A binder for a largely helical protein surface has to solve two chemical problems at once: it must cover exposed nonpolar side chains, and it must accommodate the charged and polar groups among them, which give up water only at a cost. Such a surface was presented here by a MarR family transcriptional regulator from Paenibacillaceae, and the binder was a 63-residue miniprotein. All structures and binding outcomes below came from prediction, not from measurement.

Target sequence: METKEIVFRQLTAVIASAHQLHYEMLKDVPLDDLTPLQYEIMEFLWVKQPQTLSQISECKGISMPNTSREIKRLSELGFCQKLEDREDRRKQHIHLTELGEKRMSAVFDHMREHFYRRIRGIPEDKLGEVSAAMALLESTILRV

Starting binder sequence: SDLNEALKEFLRFMIERVDEGDDEAFGAYSFVRALLEFFGEELDDETKELMREFMRKVRRARS

Structure prediction before any mutation:
């Protein structure tokens, strides 16, 4: 098997494992008044804002009626808002409010604590090797 | 291959969580959709069918 194929397979497997890890880190986080669907929309906005309803619907596999309904609910909770496009007022972009940003930051803090528990017991030199590997990935195949 | 088996294990795990009513498992939807769309012809039939099953369950719950 050629090295490029090995690397692609390893990357794909790592991404799948990362999704499972993310699920495990989130599972015990208190979401309070957020449903899992609402959390997913907020997480998407956290990373990729601003977004249109159509972009959220397509990317997350949520029907347009449900996307519209959940954005309205999130706006009523004060977590997101719609802004009109200056060039096309019919095109509205959705982003998190300051309150929404704070909520997502709090969720991430909980997930970070889970991650710290998971890596407890890994020797410092091994964490250094992991850090070097991450830097290599970011400078080569994950470069944005 | 090793990749098909890794994906099947991952997909079976995620589908089981969805079947148990754990909506937090839906977070993998975008990854599965993109992989099937752009790499699906390199995957075996069972892996592709698990991907389609996962996506159908997520879309049904979110319809």
């Amino acid at each position: 098997m050629e090295t490029k194929e090995i690397v692609f397979r390893q990357l794909t497997a790592v991404i799948a494992s990362a999704h499972q890890l993310h699920y495990e880190m989130l599972k015990d986080v208190p979401l309070d008044d957020l449903t899992p669907l609402q959390y997913e929309i907020m997480e998407f906005l956290w990373v990729k804002q601003p977004q249109t309803l159509s972009q959220i619907s397509e990317c997350k596999g949520i029907s347009m009626p449900n996307t519209s309904r959940e954005i309205k609910r999130l706006s009523e909770l004060g977590f997101c808002q719609k802004l009109e496009d200056r060039e096309d007022r019919r095109k509205q972009h959705i982003h998190l409010t300051e309150l929404g940003e704070k909520r997502m930051s709090a969720v991430f803090d909980h997930m970070r604590e889970h991650f710290y528990r998971r890596i407890r017991g890994i020797p410092e030199d091994k964490l250094g090797e992991v850090s070097a590997a991450m830097a290599l990935l970011e400078s080569t195949i994950l470069r944005v | 291959s090793d990749l098909n088996e890794a994906l099947k294990e991952f997909l079976r795990f995620m589908i089981e969580r969805v079947d148990e009513g754990d909506d937090e498992a839906f977070g993998a939807y975008s990854f599965v959709r993109a992989l099937l769309e752009f790499f699906g012809e390199e995957l075996d039939d069972e892996t592709k069918e698990l991907m389609r099953e996962f996506m159908r369950k997520v879309r049904r719950a979110r319809s």

Each variant was made from, and compared with, the best design so far, called the incumbent.

## Variant 1: positions 3, 23 and 24

Three mutations were made to the binder: Leu3 to Ser in helix 1, Asp23 to Glu in the following loop, and Glu24 to Leu in helix 2. The old residues had no assignable contacts, because the starting design could not be placed reliably on the target. The predicted outcome for binding was a large improvement, and this variant became the incumbent.

Leu24 settled among target Tyr23, Leu26, Lys27 and Pro36, while Glu23 lay against target Pro36 and Ser3 against target Arg9. Replacing a carboxylate with a hydrocarbon plausibly suited that largely nonpolar patch, although no mutation was tested alone.

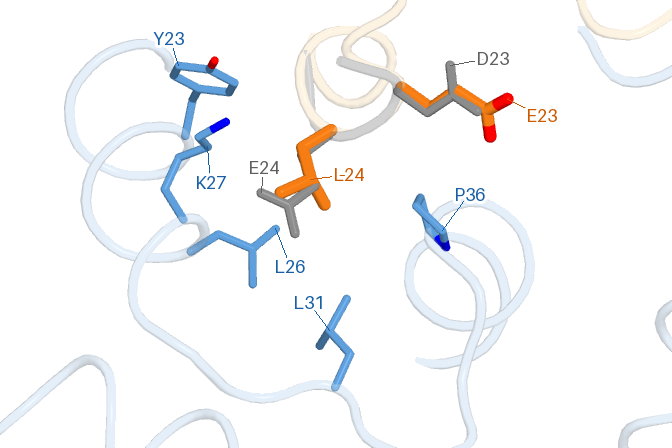
Binder Glu24 to Leu and Asp23 to Glu are shown with old side chains in gray, new ones in orange, and target Tyr23, Leu26, Lys27, Leu31 and Pro36 in blue. Dashes in these pictures mark polar contacts in a single prediction; the text follows the consensus of the predictions, so the two can differ.

## Variant 2: position 42

The mutation Glu42 to Met replaced a helix 2 residue that only grazed target Phe8. Predicted affinity increased relative to the incumbent, and the mutation was kept.

Met42 packed against that phenylalanine. A flexible, nonpolar thioether probably covered the aromatic ring better than a hydrated carboxylate could.

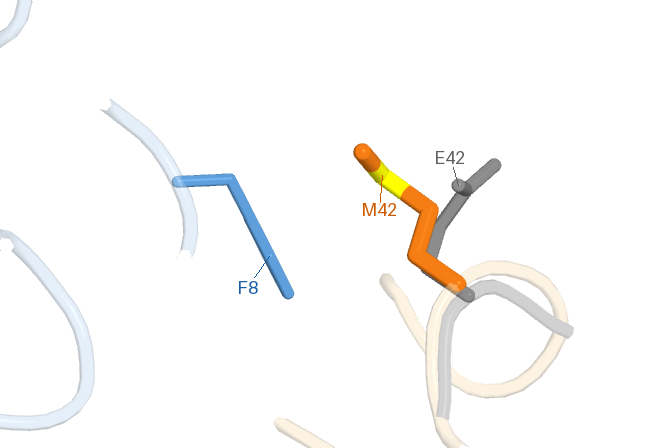
Binder Glu42 to Met is shown beside target Phe8.

## Variant 3: positions 17 and 33

Arg17 to Tyr was combined with Arg33 to Asn. Binder Arg17 had rested on target Tyr23, and binder Arg33 had formed a salt bridge with target Glu58. When both mutations were introduced, binding was predicted to weaken greatly, and the incumbent stood.

The variant had no dependable bound arrangement. Losing the reach or charge of either arginine might have been responsible, but their effects could not be separated.

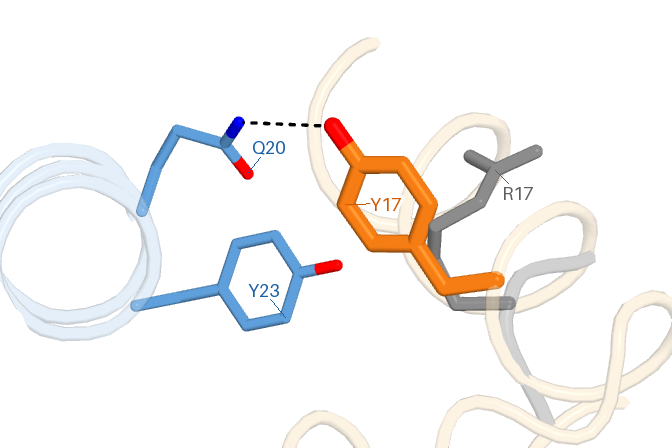
Binder Arg17 to Tyr is shown with target Gln20 and Tyr23.

## Variant 4: position 14

Binder Met14, in helix 1, had no consistent contact with the target. With Met14 to Gln, modelled binding got worse, and the variant was set aside.

Gln14 brushed target Gln20, but binder Phe10 lost its packing on that residue, and binder Ser63 lost its backbone hydrogen bond to target Asn66. In this background, the glutamine apparently unsettled existing contacts without supplying a firm one of its own.

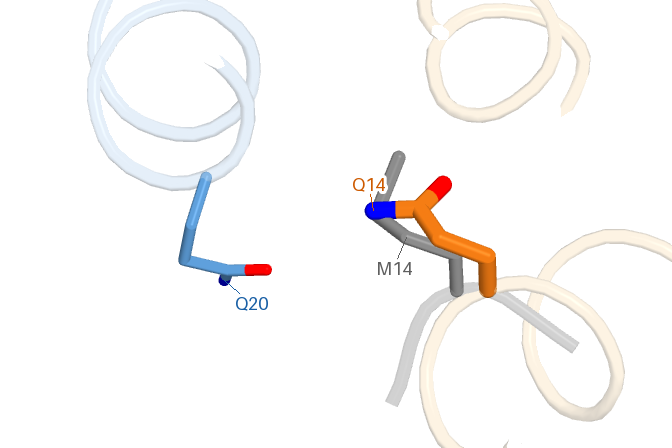
Binder Met14 to Gln is shown near target Gln20.

## Variant 5: position 26

Phe26 to Ile altered a helix 2 residue that made only glancing contact with target Glu40. The computed verdict was strongly detrimental, and the incumbent was unchanged.

The binder could no longer be placed with confidence, which the loss of so marginal a contact did not explain. Isoleucine branches close to the backbone, and that shape may have fitted this part of the helix poorly.

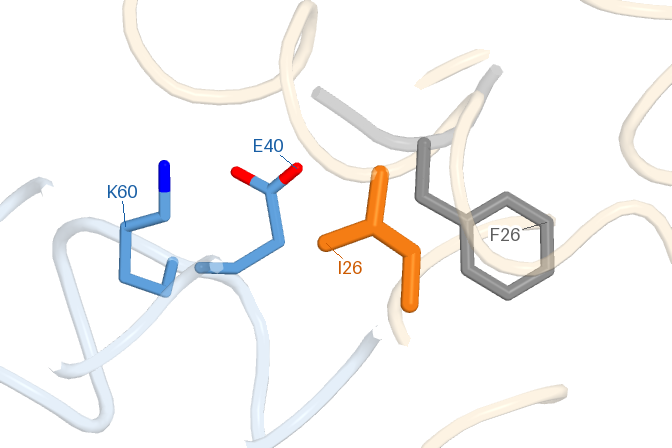
Binder Phe26 to Ile is shown with target Glu40 and Lys60.

## Variant 6: positions 26 and 41

Two mutations were made in helix 2: Phe26 to Gly, at the edge of target Glu40, and Glu41 to Asp, at a position without a steady target partner. The predicted outcome was an improvement, and both were carried forward.

Gly26 still only skimmed target Glu40, and Asp41 found no partner. Elsewhere, binder Met14 gained packing on target Tyr23, and binder Arg33 hydrogen-bonded to the backbone of target Glu58. Binder Ala25, Ser30 and Arg62 lost contacts with target Tyr23, Lys60 and Ser63, respectively. Removing bulk may have let the binder settle differently, though neither mutation could be credited alone.

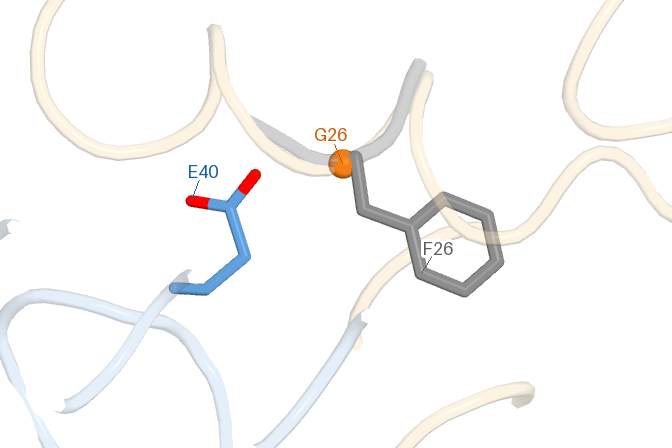
Binder Phe26 to Gly is shown beside target Glu40.

## Variant 7: positions 3, 42 and 63

The binder received Ser3 to Leu, Met42 to Glu and Ser63 to Gln. Ser3 had lightly touched target Arg9, Met42 had covered target Phe8, and the backbone of binder Ser63 had hydrogen-bonded to target Asn66. Predicted affinity decreased relative to the incumbent, and none was kept.

Leu3 lay against target Arg9, Thr12 and Ala13, and Gln63 preserved the backbone bond, but Glu42 had no steady contact. Uncovering target Phe8 was a likely cause, since this reversed the gain of variant 2.

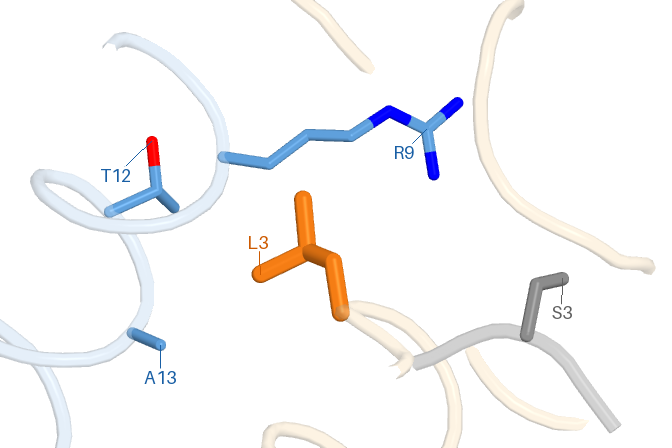
Binder Ser3 to Leu is shown with target Arg9, Thr12 and Ala13, with the old binder laid onto the new pose.

## Variant 8: position 63

Ser63 to Gln was next made alone, at the binder's terminal residue, whose backbone had bonded to target Asn66. With this mutation introduced, binding was predicted to stay about the same, and the incumbent remained.

Gln63 only brushed target Ser63 and Asn66, and binder Arg33 lost its hydrogen bond to the backbone of target Glu58. Neither hydrogen bond therefore seemed important, and the decline of variant 7 more probably arose at position 3 or 42.

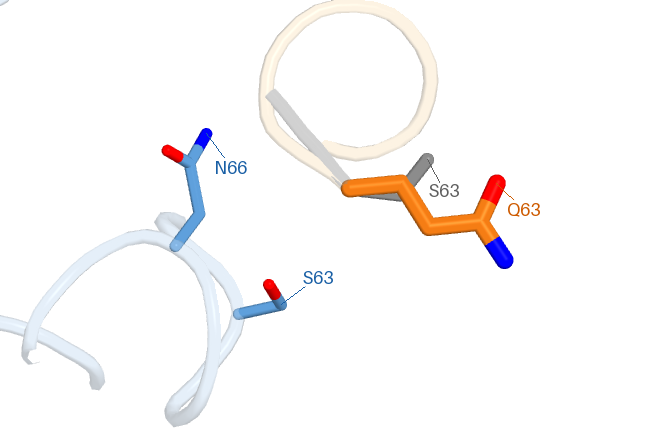
Binder Ser63 to Gln is shown with target Ser63 and Asn66.

## Variant 9: positions 3 and 13

Ser3 to Trp and Phe13 to Gln both lay in helix 1, where Ser3 had grazed target Arg9 and Phe13 had packed against target Gln20 and Tyr23. For this pair, modelled binding got much worse, and both were discarded.

Trp3 packed on target Arg9 and Thr12 and hydrogen-bonded to both, to the arginine through its backbone. Gln13, however, scarcely reached target Gln20, and binder Phe10 and Met14 lost their packing on target Gln20 and Tyr23, respectively. The new contacts probably could not repay the loss of aromatic packing, though the bulky tryptophan might itself have shifted the helix.

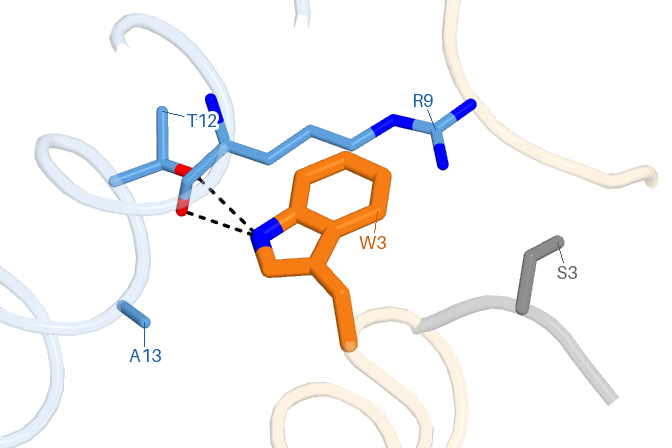
Binder Ser3 to Trp is shown with target Arg9, Thr12 and Ala13, with the old binder superimposed on the new pose.

## Variant 10: positions 22 and 63

Asp22 to Asn was paired with Ser63 to His. Binder Asp22 had packed on and hydrogen-bonded to target Tyr23 and formed a salt bridge with target Lys27; binder Ser63 had made its backbone bond to target Asn66. The computed verdict was detrimental, and the incumbent stood.

Asn22 kept both interactions with the tyrosine but, being neutral, lost the salt bridge. His63 made only faint contact with target Ser63 and Asn66, much as the harmless Gln63 had, so the missing charge was the likelier explanation.

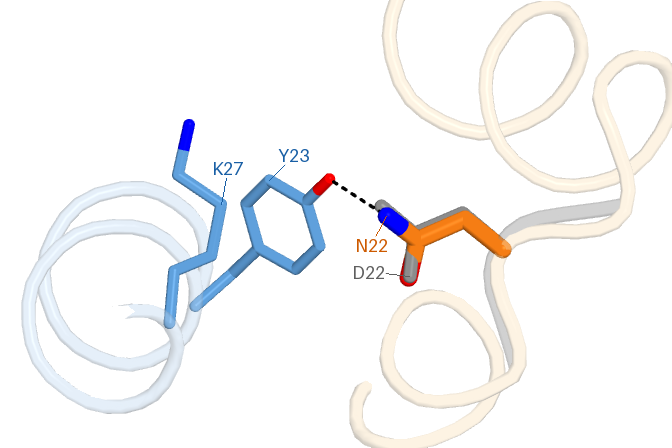
Binder Asp22 to Asn is shown with target Tyr23 and Lys27.

## Variant 11: positions 13 and 28

The mutations were Phe13 to Asp, removing the ring that lay on target Gln20 and Tyr23, and Ala28 to Leu, enlarging a residue that just reached target His19. The predicted outcome was a large decline, and neither was retained.

Leu28 packed on the histidine, but Asp13 hardly touched target Gln20. Binder Phe10 lost its packing on target His19, as did binder Leu35 on target Thr12, and binder Arg17 came near the like charge of target Lys27. A short carboxylate was probably a poor substitute for the ring, and the leucine may also have displaced Phe10.

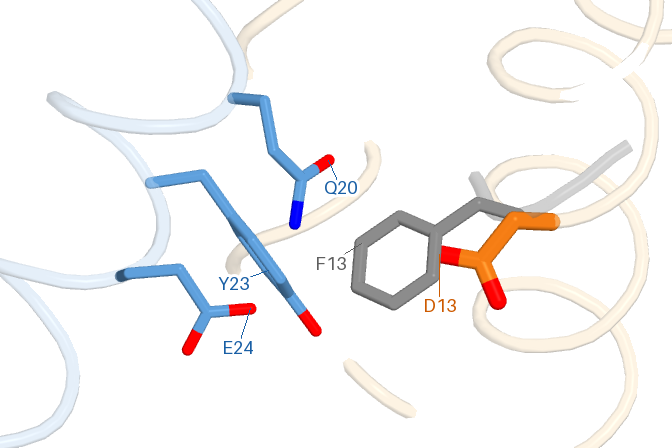
Binder Phe13 to Asp is shown with target Gln20, Tyr23 and Glu24.

## Variant 12: positions 14 and 51

Met14 to Gln was combined with Met51 to Leu. Binder Met14 by now rested on target Tyr23, whereas Met51, in helix 3, had no steady target contact. Predicted affinity increased, and this variant became the incumbent.

Gln14 hydrogen-bonded to target Gln20, binder Ala28 gained packing on target His19, and Leu51 stayed out of the interface. The same glutamine had formed no such bond in variant 4, where it was unfavorable. The intervening mutations at positions 26 and 41 may have aligned the two amides, or Leu51 may have helped through the binder's own packing.

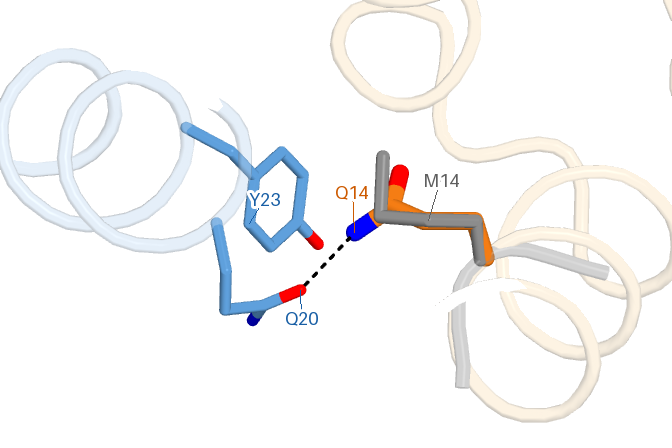
Binder Met14 to Gln is shown with target Gln20 and Tyr23.

## Variant 13: positions 10 and 24

Phe10 to Tyr and Leu24 to Trp enlarged two binder residues. Phe10 had contacted target Ala16, His19 and Gln20, and Leu24 had sat among target Tyr23, Leu26, Lys27 and Pro36. Once both were introduced, binding was predicted to weaken sharply, and the variant was dropped.

Tyr10 kept only target Ala16. Trp24 reached target Leu31 and Tyr39 but left Lys27, while binder Phe13 lost its packing on target Gln20 and Tyr23, and binder Asp22 on Tyr23. The added hydroxyl, the larger ring, or both probably pushed neighboring contacts apart.

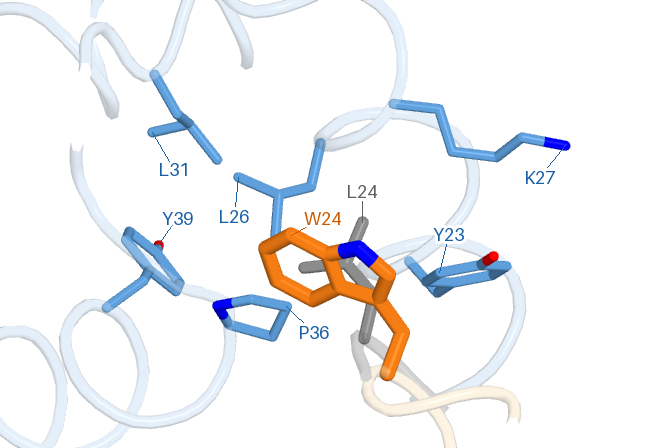
Binder Leu24 to Trp is shown among target Tyr23, Leu26, Lys27, Leu31, Pro36 and Tyr39.

## Variant 14: positions 33 and 43

Arg33 to His and Leu43 to Ala changed binder residues in light contact with the target, the first with Glu58 and Cys59 and the second with Phe8. Here modelled binding got worse, and the incumbent was retained.

Neither shorter side chain held a steady contact. The arginine may have offered attraction to the nearby glutamate, or the leucine may have supported the binder's loop, but such sparse contacts did not settle the cause.

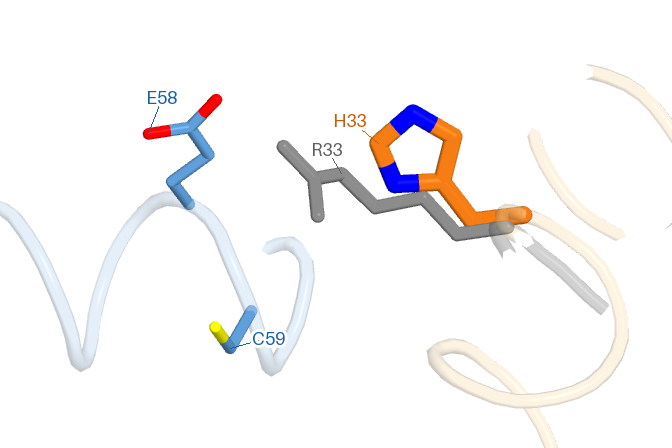
Binder Arg33 to His is shown with target Glu58 and Cys59.

## Variant 15: positions 13 and 29

Phe13 to His was made together with Tyr29 to Ala. Binder Phe13 had covered target Gln20 and Tyr23, and binder Tyr29 had lain across target Cys59, Lys60 and Gly61. The computed verdict was severely detrimental, and neither mutation was adopted.

No reliable complex emerged. Making one ring smaller and more polar while deleting the other probably eroded two separate packing surfaces, in unknown proportion.

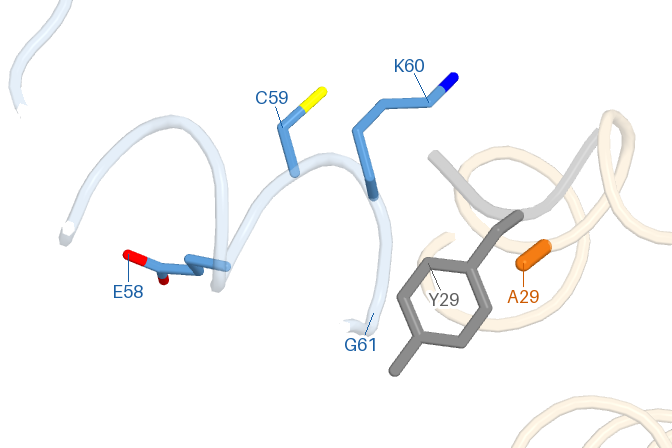
Binder Tyr29 to Ala is shown with target Glu58, Cys59, Lys60 and Gly61.

## Variant 16: positions 13, 39 and 42

Three mutations were made to the binder: Phe13 to Thr, Phe39 to Lys and Met42 to Ile. Phe13 had rested on target Gln20 and Tyr23, and the other two on target Phe8. The predicted outcome was a decline, and the incumbent stood.

Thr13 and Lys39 made no steady contacts, and binder Gln14 lost its hydrogen bond to target Gln20. Ile42 packed on target Glu5 and Phe8 and made a backbone hydrogen bond to target Arg9, while binder Phe38 also met target Phe8. These gains apparently fell short of replacing the two aromatic rings.

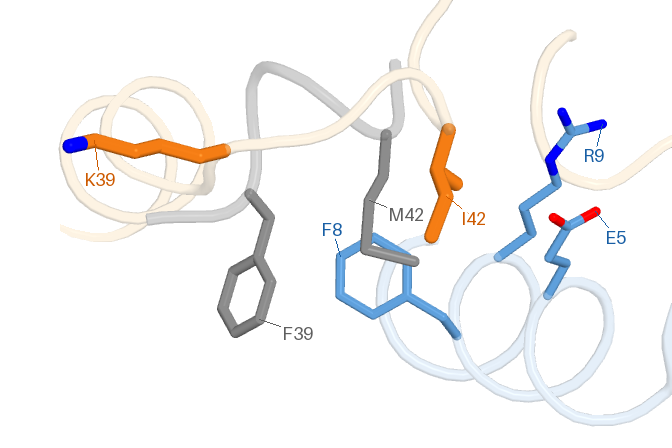
Binder Met42 to Ile and Phe39 to Lys are shown with target Glu5, Phe8 and Arg9.

## The resulting design

Variant 12 was the best overall, with a confidently modelled interface and far better predicted binding than the start. It carried Leu3 to Ser, Met14 to Gln, Asp23 to Glu, Glu24 to Leu, Phe26 to Gly, Glu41 to Asp, Glu42 to Met and Met51 to Leu.

Final binder sequence: SDSNEALKEFLRFQIERVDEGDELAGGAYSFVRALLEFFGDMLDDETKELLREFMRKVRRARS

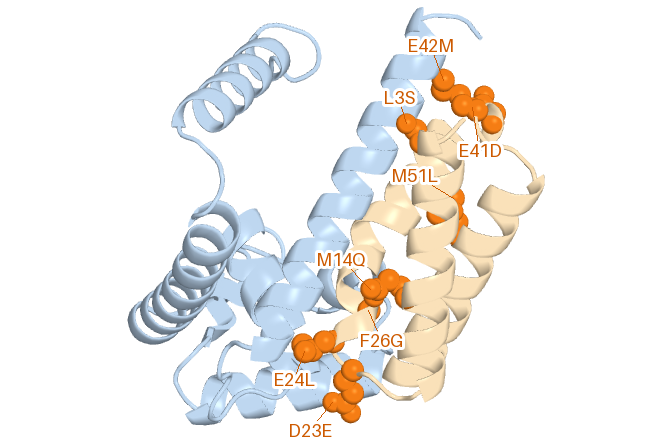
The whole final complex is shown with the target in pale blue, the binder in pale orange, and side chains that differ from the start as orange spheres.

The predictions favored well-fitted nonpolar side chains at the heart of the interface: binder Phe10 and Phe13 along target Ala16, His19, Gln20 and Tyr23; Leu24 between target Tyr23 and Pro36; Tyr29 over target Cys59 to Gly61; and Phe39 and Met42 on target Phe8. Of these, only Met42 was isolated by a single mutation. Around them, the models favored an acid at binder position 22 facing target Lys27, the arginines at 17 and 33, glycine at 26, and glutamine at 14 only in the setting where it bonded to target Gln20. Binder Phe31, on target Ile15, Ala16 and His19, and binder Arg62, salt-bridged to target Glu40, also lay in the interface but were never varied.

The predictions disfavored glutamate at binder position 42, isoleucine at 26, and combinations that put a smaller, polar residue at 13 or enlarged 10 and 24 together. Extra contacts from a larger residue at position 3 did not rescue variants that gave up packing on target Phe8 or Tyr23.